# Mutating a minibinder against a Spirosoma VRR-NUC domain

The target is a VRR-NUC domain-containing protein from Spirosoma.

Target sequence: MNIALSNLCQLADSAKIAKYPTVKRNYIPKSKYDDSTANGLTACVMDWLRLNGHFCARINTGGIYDEKLRKYRPSGATLGVPDVLACIRGIFCGFEIKIGTDKMSLEQKDVARQIESSLGYFVEVRSFEQFYEWYEQVTKPPFA

Starting minibinder: QEEEEAEEKRELGRELARLLARLQRERRERGDDDPYDFDLNEADNPLVREIVRVMKRLFRRPP

This is the structural model for those sequences.
């Protein structure tokens, strides 16, 4: 397990211990993360951001039923909205989760450009280690 | 013109962040199991409708 996932597990385990102060530690299940699937990687990113106290939101873009058309249609997917939106130290961030050979759509590329030009950061996340290294770089403390 | 459009995008981005934070707070107050997971399919919620409206304006392609 790489250092990024190990740090995430440690952070999550520490939060569990604090949440259940009267429960013996060996009865508290160890945290487990899997960044090899889209859902697992999304959970890694979301939990890291949440546990570090950042605003974040996972955007579900599943189909919606359109009563006028009497059929399901994509919801936010046609807009190219990032899978995760966050605010890190006052900076708007969009994160797109891509696994394997998945590619960004034209809509997603346009959204990425708009975020980078006007709002803040956009990151195409393909592993938690990659996200972690980016996060550490942009949040590197100038303080000792 | 480009600076005006960029400022409009920044204003929309700030509004989006406020709307998402408000929805998250409402879900947390209701005891929602996952207040961080926003389903854009929740069309009966006026706050979700407003969020979708802002996203469409924010991320639409320029004319």
């Amino acid at each position: 397990m790489n250092i990024a996932l190990s740090n995430l597990c440690q952070l999550a385990d520490s939060a569990k211990i604090a949440k259940y102060p009267t429960v013996k530690r060996n009865y508290i299940p160890k945290s487990k993360y899997d960044d090899s699937t889209a859902n697992g990687l999304t959970a890694c990113v979301m939990d890291w951001l949440r546990l570090n106290g950042h605003f974040c939101a996972r955007i579900n873009t599943g189909g919606i039923y359109d009563e006028k058309l009497r059929k399901y249609r994509p919801s936010g997917a046609t807009l190219g909205v990032p899978d995760v939106l966050a605010c890190i130290r006052g900076i708007f961030c969009g994160f797109e989760i891509k696994i394997g050979t998945d590619k960004m759509s034209l809509e997603q590329k346009d959204v990425a450009r708009q975020i980078e030009s006007s709002l803040g950061y956009f990151v195409e996340v393909r592993s938690f280690e990659q996200f972690y290294e980016w996060y550490e770089q942009v949040t590197k403390p100038p303080f000792a | 013109q480009e600076e005006e459009e960029a400022e409009e995008k920044r204003e929309l981005g700030r509004e989006l962040a406020r709307l998402l934070a408000r929805l998250q707070r409402e879900r947390r107050e209701r005891g929602d199991d996952d207040p961080y997971d926003f389903d854009l399919n929740e069309a009966d919620n006026p706050l979700v409708r407003e969020i979708v409206r802002v996203m469409k304006r924010l991320f639409r392609r320029p004319p």

All structures and binding outcomes described here are computed predictions, not measurements.

## The first helix and the strand

The first design makes K9R in the binder's first helix, where K9 donates a hydrogen bond to target Q114. Predicted binding is reduced, and no reliable complex is modelled. Arginine keeps the positive charge, so its greater reach or broader tip may be the difficulty. The starting design remains the current lead.

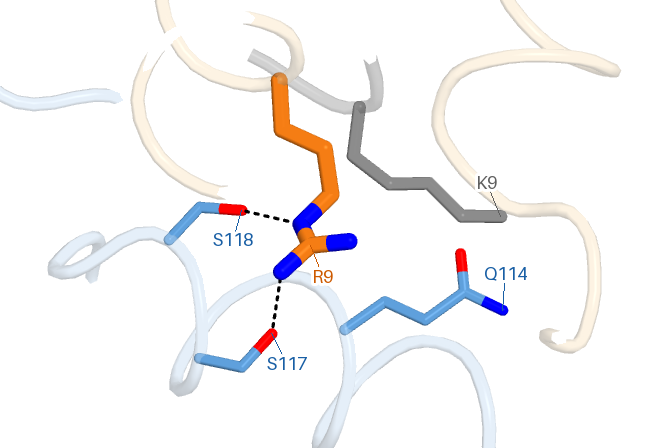
K9R beside target Q114, S117 and S118, with the old side chain in gray, the new one in orange and target residues in blue. Here and below, any dashes link polar atoms that lie close in one sampled model; the description keeps to bonds found in a majority of the models.

Next door, binder R10 only grazes target S118 and L119. The mutation R10I is predicted to be deleterious and leaves the binding mode uncertain. Such slight contacts do not explain the loss, although isoleucine is generally less comfortable than arginine on an exposed helix surface.

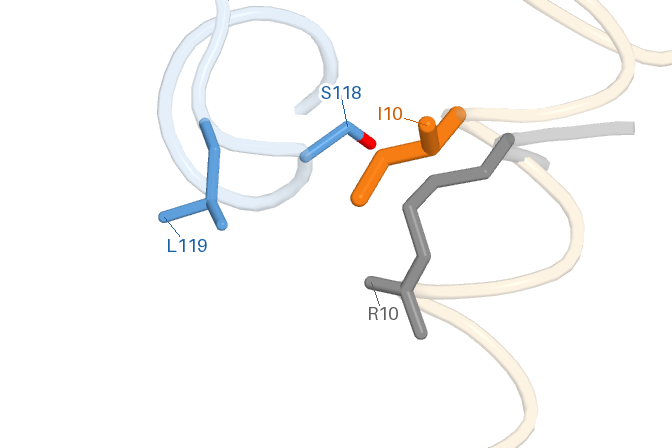
R10I near target S118 and L119.

L16A+D39E changes two binder residues at the margin of the interface: L16 in the first helix brushes target L85, and D39 in the strand brushes target N60. This design is expected to be a weaker binder and cannot be placed reliably on the target. Shortening the leucine may remove packing that supports the binder's fold, but either mutation could be responsible.

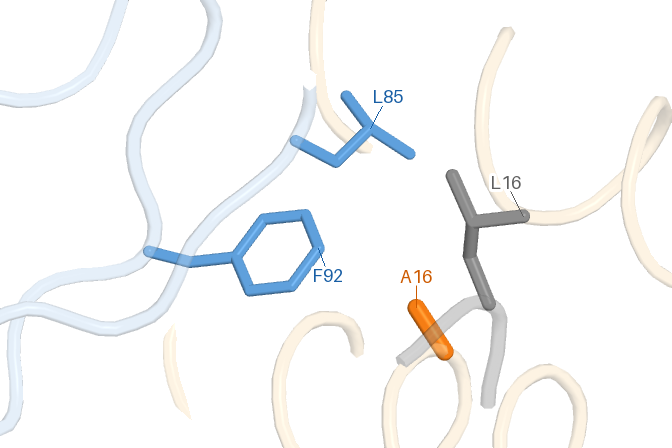
L16A near target L85 and F92.

Farther along the helix, binder Q24 rests against target F55 and hydrogen-bonds to the backbone of target C56. Q24N is predicted to be neutral. The shorter amide keeps the F55 contact but loses the hydrogen bond, and the binder shifts. Among other changes, binder L23 replaces A21 against F55, and binder K9 reaches the backbone of target S118. The bond to C56 appears dispensable, though the new contacts may compensate for it. The current lead keeps Q24.

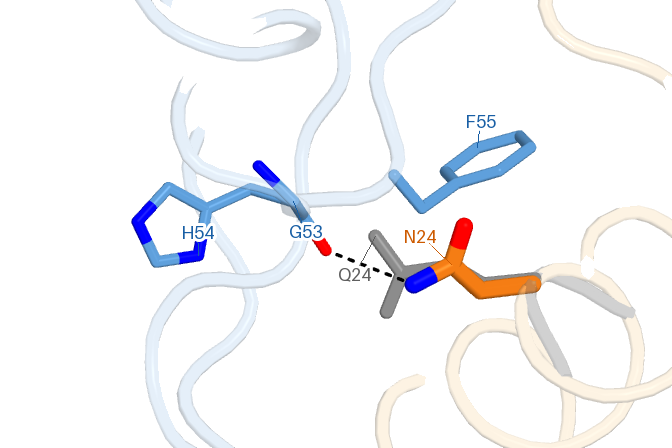
Q24N near target G53, H54 and F55, with the old binder laid onto the new pose.

Q24W+F38Y alters the same position together with the strand. Binder F38 lies against target A57 and I59, while its backbone pairs with target R58 and N60. The combination is inferior by the score, with no dependable model of the complex. Tryptophan may be too bulky beside F55, or the tyrosine hydroxyl may lack a partner on a nonpolar surface.

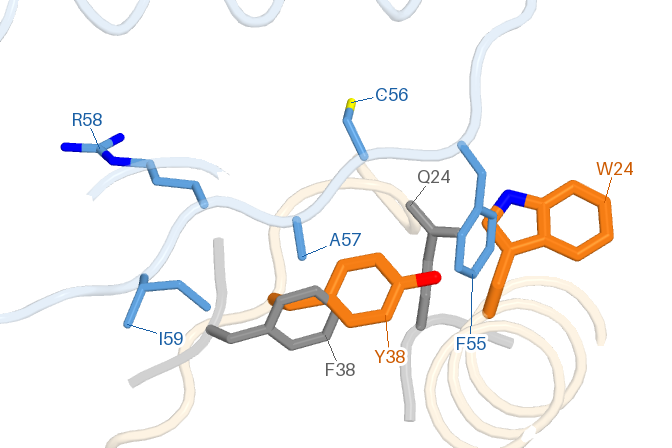
Q24W+F38Y with target F55, C56, A57, R58 and I59.

L20I+L40Q replaces two binder leucines. L20 contacts target F55, and L40, just past the strand, contacts target I59 and forms a backbone hydrogen bond with N60. Predicted binding is sharply reduced, and the binder's position becomes uncertain. Glutamine probably makes a poor partner for I59, and isoleucine's earlier branch may fit F55 differently. The paired test cannot separate these effects.

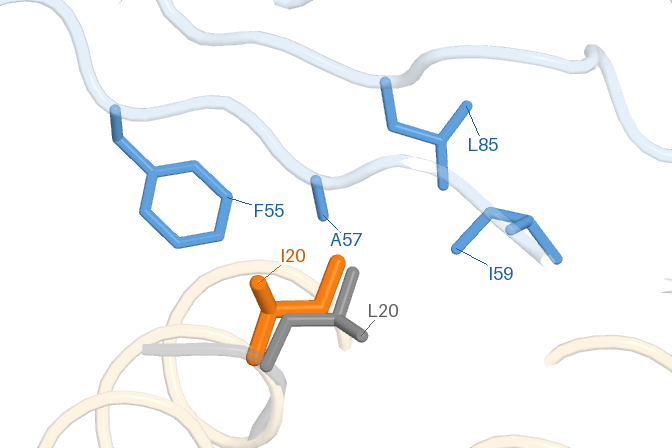
L20I near target F55, A57, I59 and L85, with the variant laid onto the earlier design's pose.

D39T changes only the binder aspartate that skims target N60. It is predicted to be very harmful, and no convincing complex emerges. Threonine usually suits strands, and the contacts offer no explanation. One possibility is that aspartate's shape helps the backbone turn into the following loop.

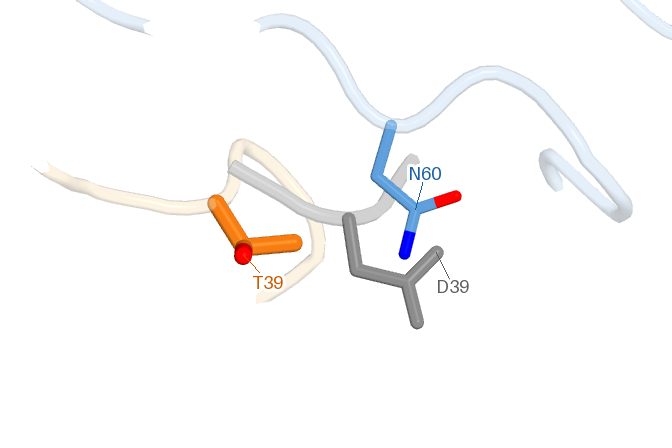
D39T beside target N60.

## The helical contacts

Binder G13, in the first helix, has no side chain and scarcely reaches target F92 and L119. With G13Q, predicted binding is improved, and this design becomes the current lead. The glutamine lies against F92 and hydrogen-bonds to target S118. Binder A17 also meets target F55, and binder F59 bonds to the backbone of target Q114, while the K9 hydrogen bond and the contact of binder L58 with target L119 disappear. Glutamine probably fills empty space with its methylene groups while offering serine a polar tip. Replacing glycine should also steady the helix.

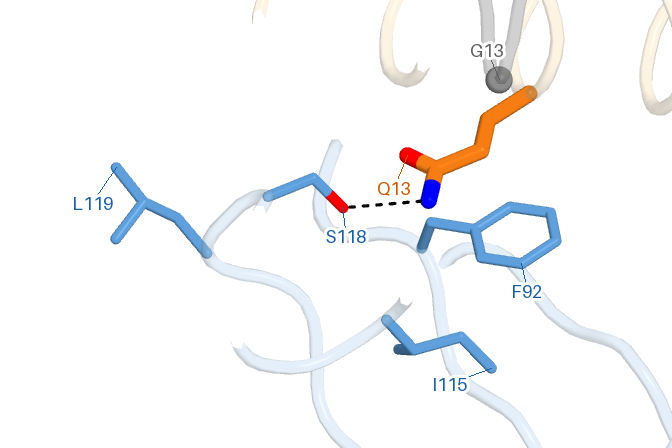
G13Q among target F92, I115, S118 and L119.

A6L+A21Q enlarges two alanines of the same helix. Binder A6 is just within reach of target S118, and A21 touches target F55. The pair is predicted to be beneficial, and both mutations enter the current lead. L6 now sits against S118, while Q21 maintains the F55 contact. Longer side chains may cover more of the target, though neither can be credited alone.

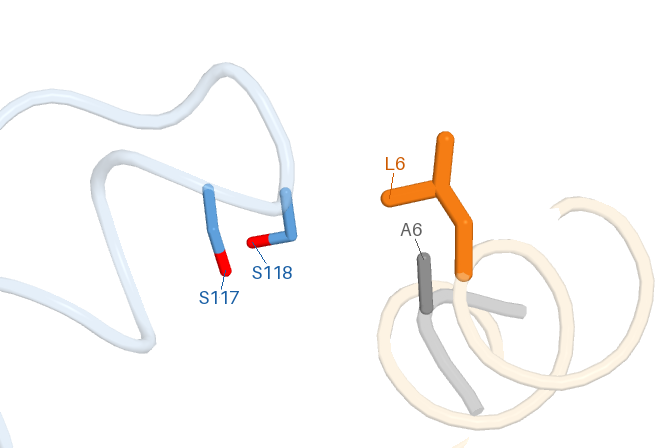
A6L beside target S117 and S118.

Q21N+F59H shortens the new glutamine beside target F55 and replaces binder F59, just after the second helix. Its ring nestles among target V81, V111 and I115. The design is expected to be a much weaker binder, and its placement is unreliable. A polar histidine in that hydrophobic pocket is a likely cause, but asparagine's low helix propensity could contribute.

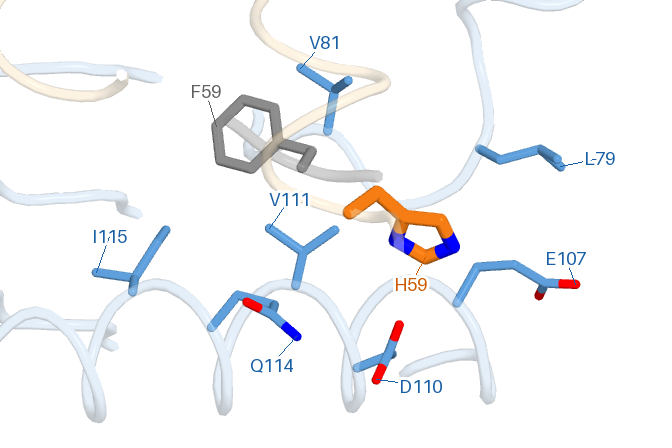
F59H among target L79, V81, E107, D110, V111, Q114 and I115.

In F38H+M55R, the binder residues replaced are F38, which contacts target I59, and M55 of the second helix, which contacts target V81. The design is far inferior by the score and has no well-defined binding mode. Both mutations bring polar groups to nonpolar partners, where they would probably give up water without gaining hydrogen bonds.

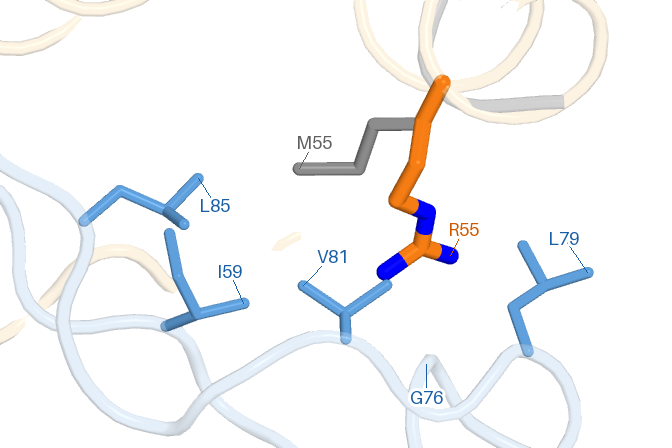
M55R near target I59, G76, L79, V81 and L85, with the variant laid onto the earlier design's pose.

## Around target F55, I59 and S118

A17I+F38I puts isoleucine at two binder sites: A17, against target F55, and F38, against target I59. Predicted binding is improved, making this the current lead. I17 spans target F55 and F92, and I38 preserves both the I59 contact and the backbone pairing. Binder L16 gains a contact with F92, binder L20 leaves target A57, and binder Y36 moves its side-chain contacts from target R58 and I59 to M46 and R50. Fuller coverage of the aromatic patch and isoleucine's preference for strands are both plausible contributors.

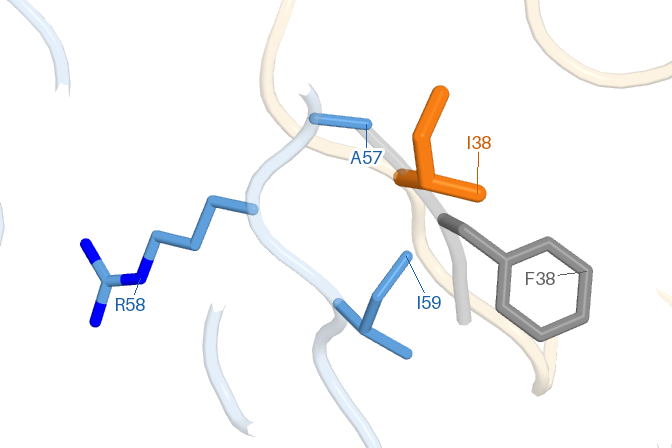
F38I beside target A57, R58 and I59.

L6M+D37Y replaces binder L6, which leans on target S118, and binder D37, which in the current lead hydrogen-bonds to target N60. Predicted binding is essentially unchanged, so neither mutation is kept. M6 extends to target L119, and Y37 lies along target R58 and N60 while retaining the hydrogen bond. Binder D39 also bonds to N60, and binder R61 forms a salt bridge with target E107. These additions may be too exposed to solvent to count for much.

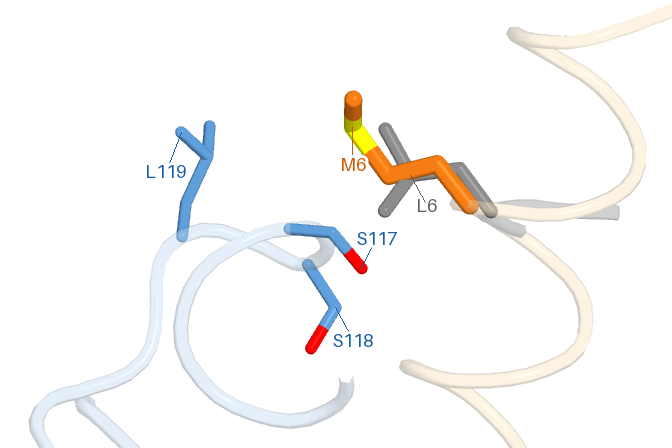
L6M near target S117, S118 and L119.

L6R+I38V again changes the binder leucine on target S118 and trims the isoleucine on target I59. The pair is predicted to be harmless but brings no gain, and the current lead stands. R6 only skirts target S117 and S118, whereas V38 keeps the I59 contact and backbone pairing. Unless the effects cancel, position 6 is permissive and position 38 accepts either branched nonpolar residue.

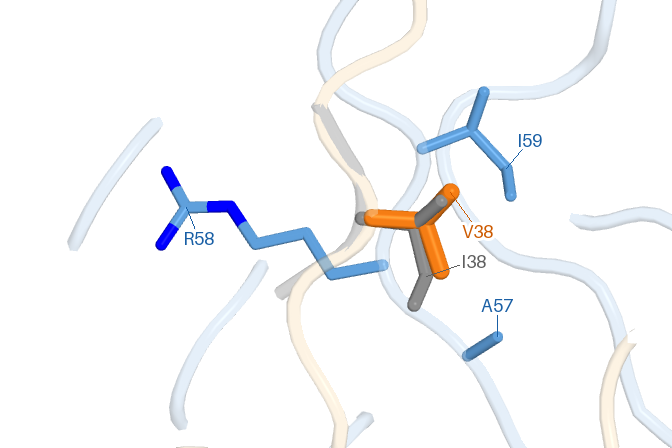
I38V beside target A57, R58 and I59.

Q24V returns to the binder glutamine that touches target F55 and bonds to the backbone of C56. This design is superior by the score and becomes the current lead. Valine keeps the F55 contact without the hydrogen bond. Binder I17 now reaches target C87 and binder L20 reaches target L85, while binder Y36 loses contact with target M46 and C56. A compact nonpolar residue may let the helix settle more closely. That would fit the neutral result with small but polar asparagine and the loss in the design containing bulky tryptophan.

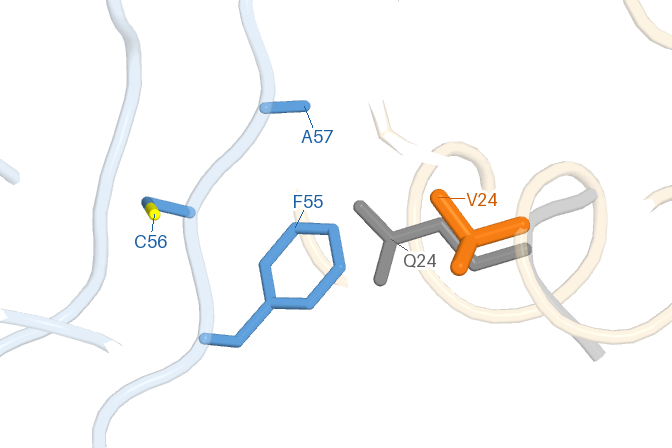
Q24V beside target F55, C56 and A57.

## The strand beside target R58 and N60

D37E+R60G lengthens binder D37, now lying against target R58, and removes the side chain of binder R60, which has only a glancing contact with target Q114. The combination is predicted to be neutral and is not kept. E37 forms a salt bridge with R58, G60 lies faintly against target L79, and binder K56 loses its L79 contact. A small gain and loss could be cancelling, or neither change may matter much.

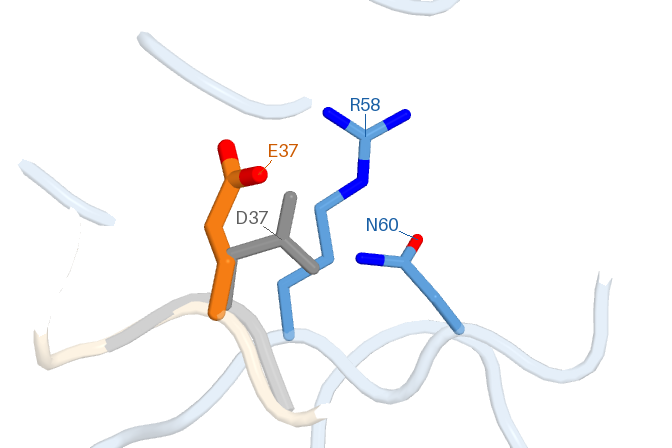
D37E beside target R58 and N60.

D39N removes the charge from the binder aspartate at the fringe of target N60. Predicted binding stays about the same, and the current lead keeps D39. The asparagine remains marginal, while binder D37 gains a hydrogen bond to N60. Since this near twin of aspartate is tolerated, whereas threonine and the design containing glutamate fare worse, shape may matter more here than charge.

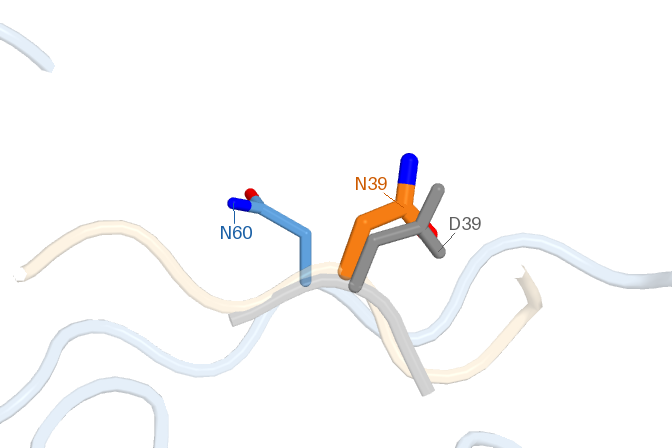
D39N beside target N60.

D37E alone lengthens the binder side chain resting on target R58. It is expected to bind about as well as the current lead and is not adopted. The glutamate again forms a salt bridge with R58. An exposed ion pair competes with water, which may explain why it adds so little.

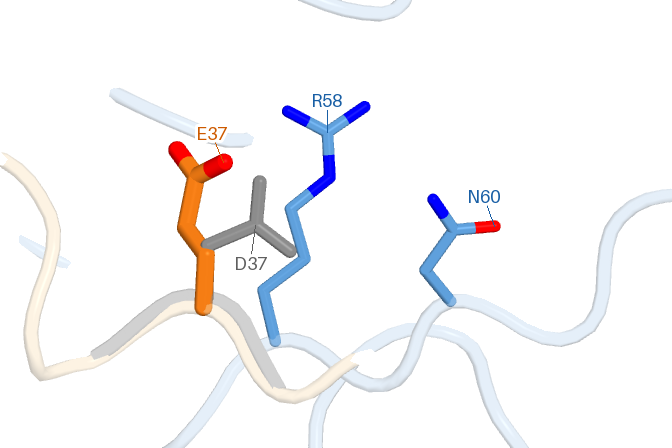
D37E on its own, with target R58 and N60.

D37E+D39N combines these mutations at the binder positions facing target R58 and N60. Predicted binding is again unchanged, and the current lead is retained. E37 touches R58 without a salt bridge, and N39 hydrogen-bonds to N60. The polar side-chain contacts here seem to rearrange with little consequence.

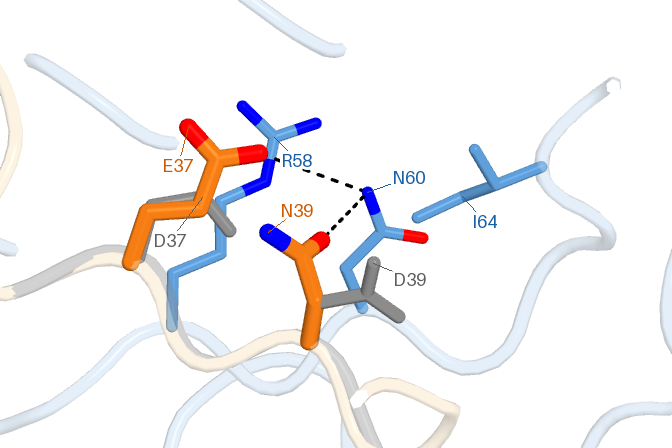
D37E+D39N with target R58, N60 and I64.

## What the target asks of a binder

The best design carries A6L+G13Q+A17I+A21Q+Q24V+F38I. Its interface is modelled with confidence, and its predicted binding is greatly improved over the start.

Final minibinder: QEEEELEEKRELQRELIRLLQRLVRERRERGDDDPYDIDLNEADNPLVREIVRVMKRLFRRPP

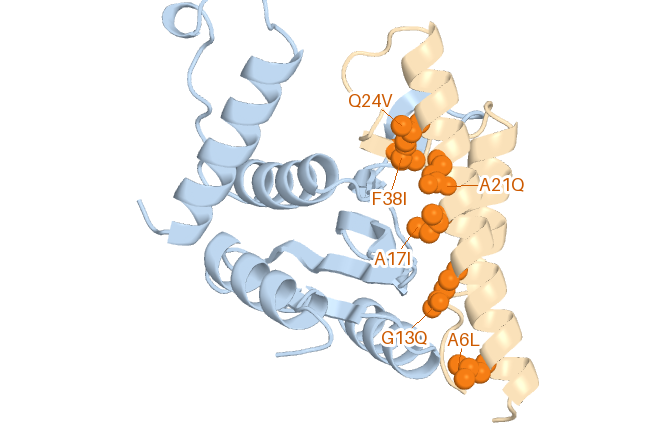
The final complex, with the target in pale blue, the binder in pale orange and the side chains that differ from the start as orange spheres.

The predictions favor a largely nonpolar helix face over target F55, L85, C87 and F92. Binder L16, I17, L20 and V24 provide it, with Q21 also touching F55. The clearest single lessons are glutamine at binder position 13, where it meets both target F92 and S118, and compact valine at 24.

They also favor backbone pairing of binder residues 36, 38 and 40 with target R58 and N60, supported by isoleucine or valine at 38 and leucine at 40 against target I59. Binder M55 covers target I59 and V81, and binder F59 sits among target V81, F92, V111 and I115. Designs with more polar residues at 38, 40, 55 or 59 fare poorly, though each carries a second mutation.

Binder positions 6 and 37 appear tolerant, and extra surface salt bridges bring no predicted gain. Light contact does not guarantee freedom, however: position 39 favors aspartate or asparagine over threonine, and K9R and R10I, each tested in the starting design, are best avoided.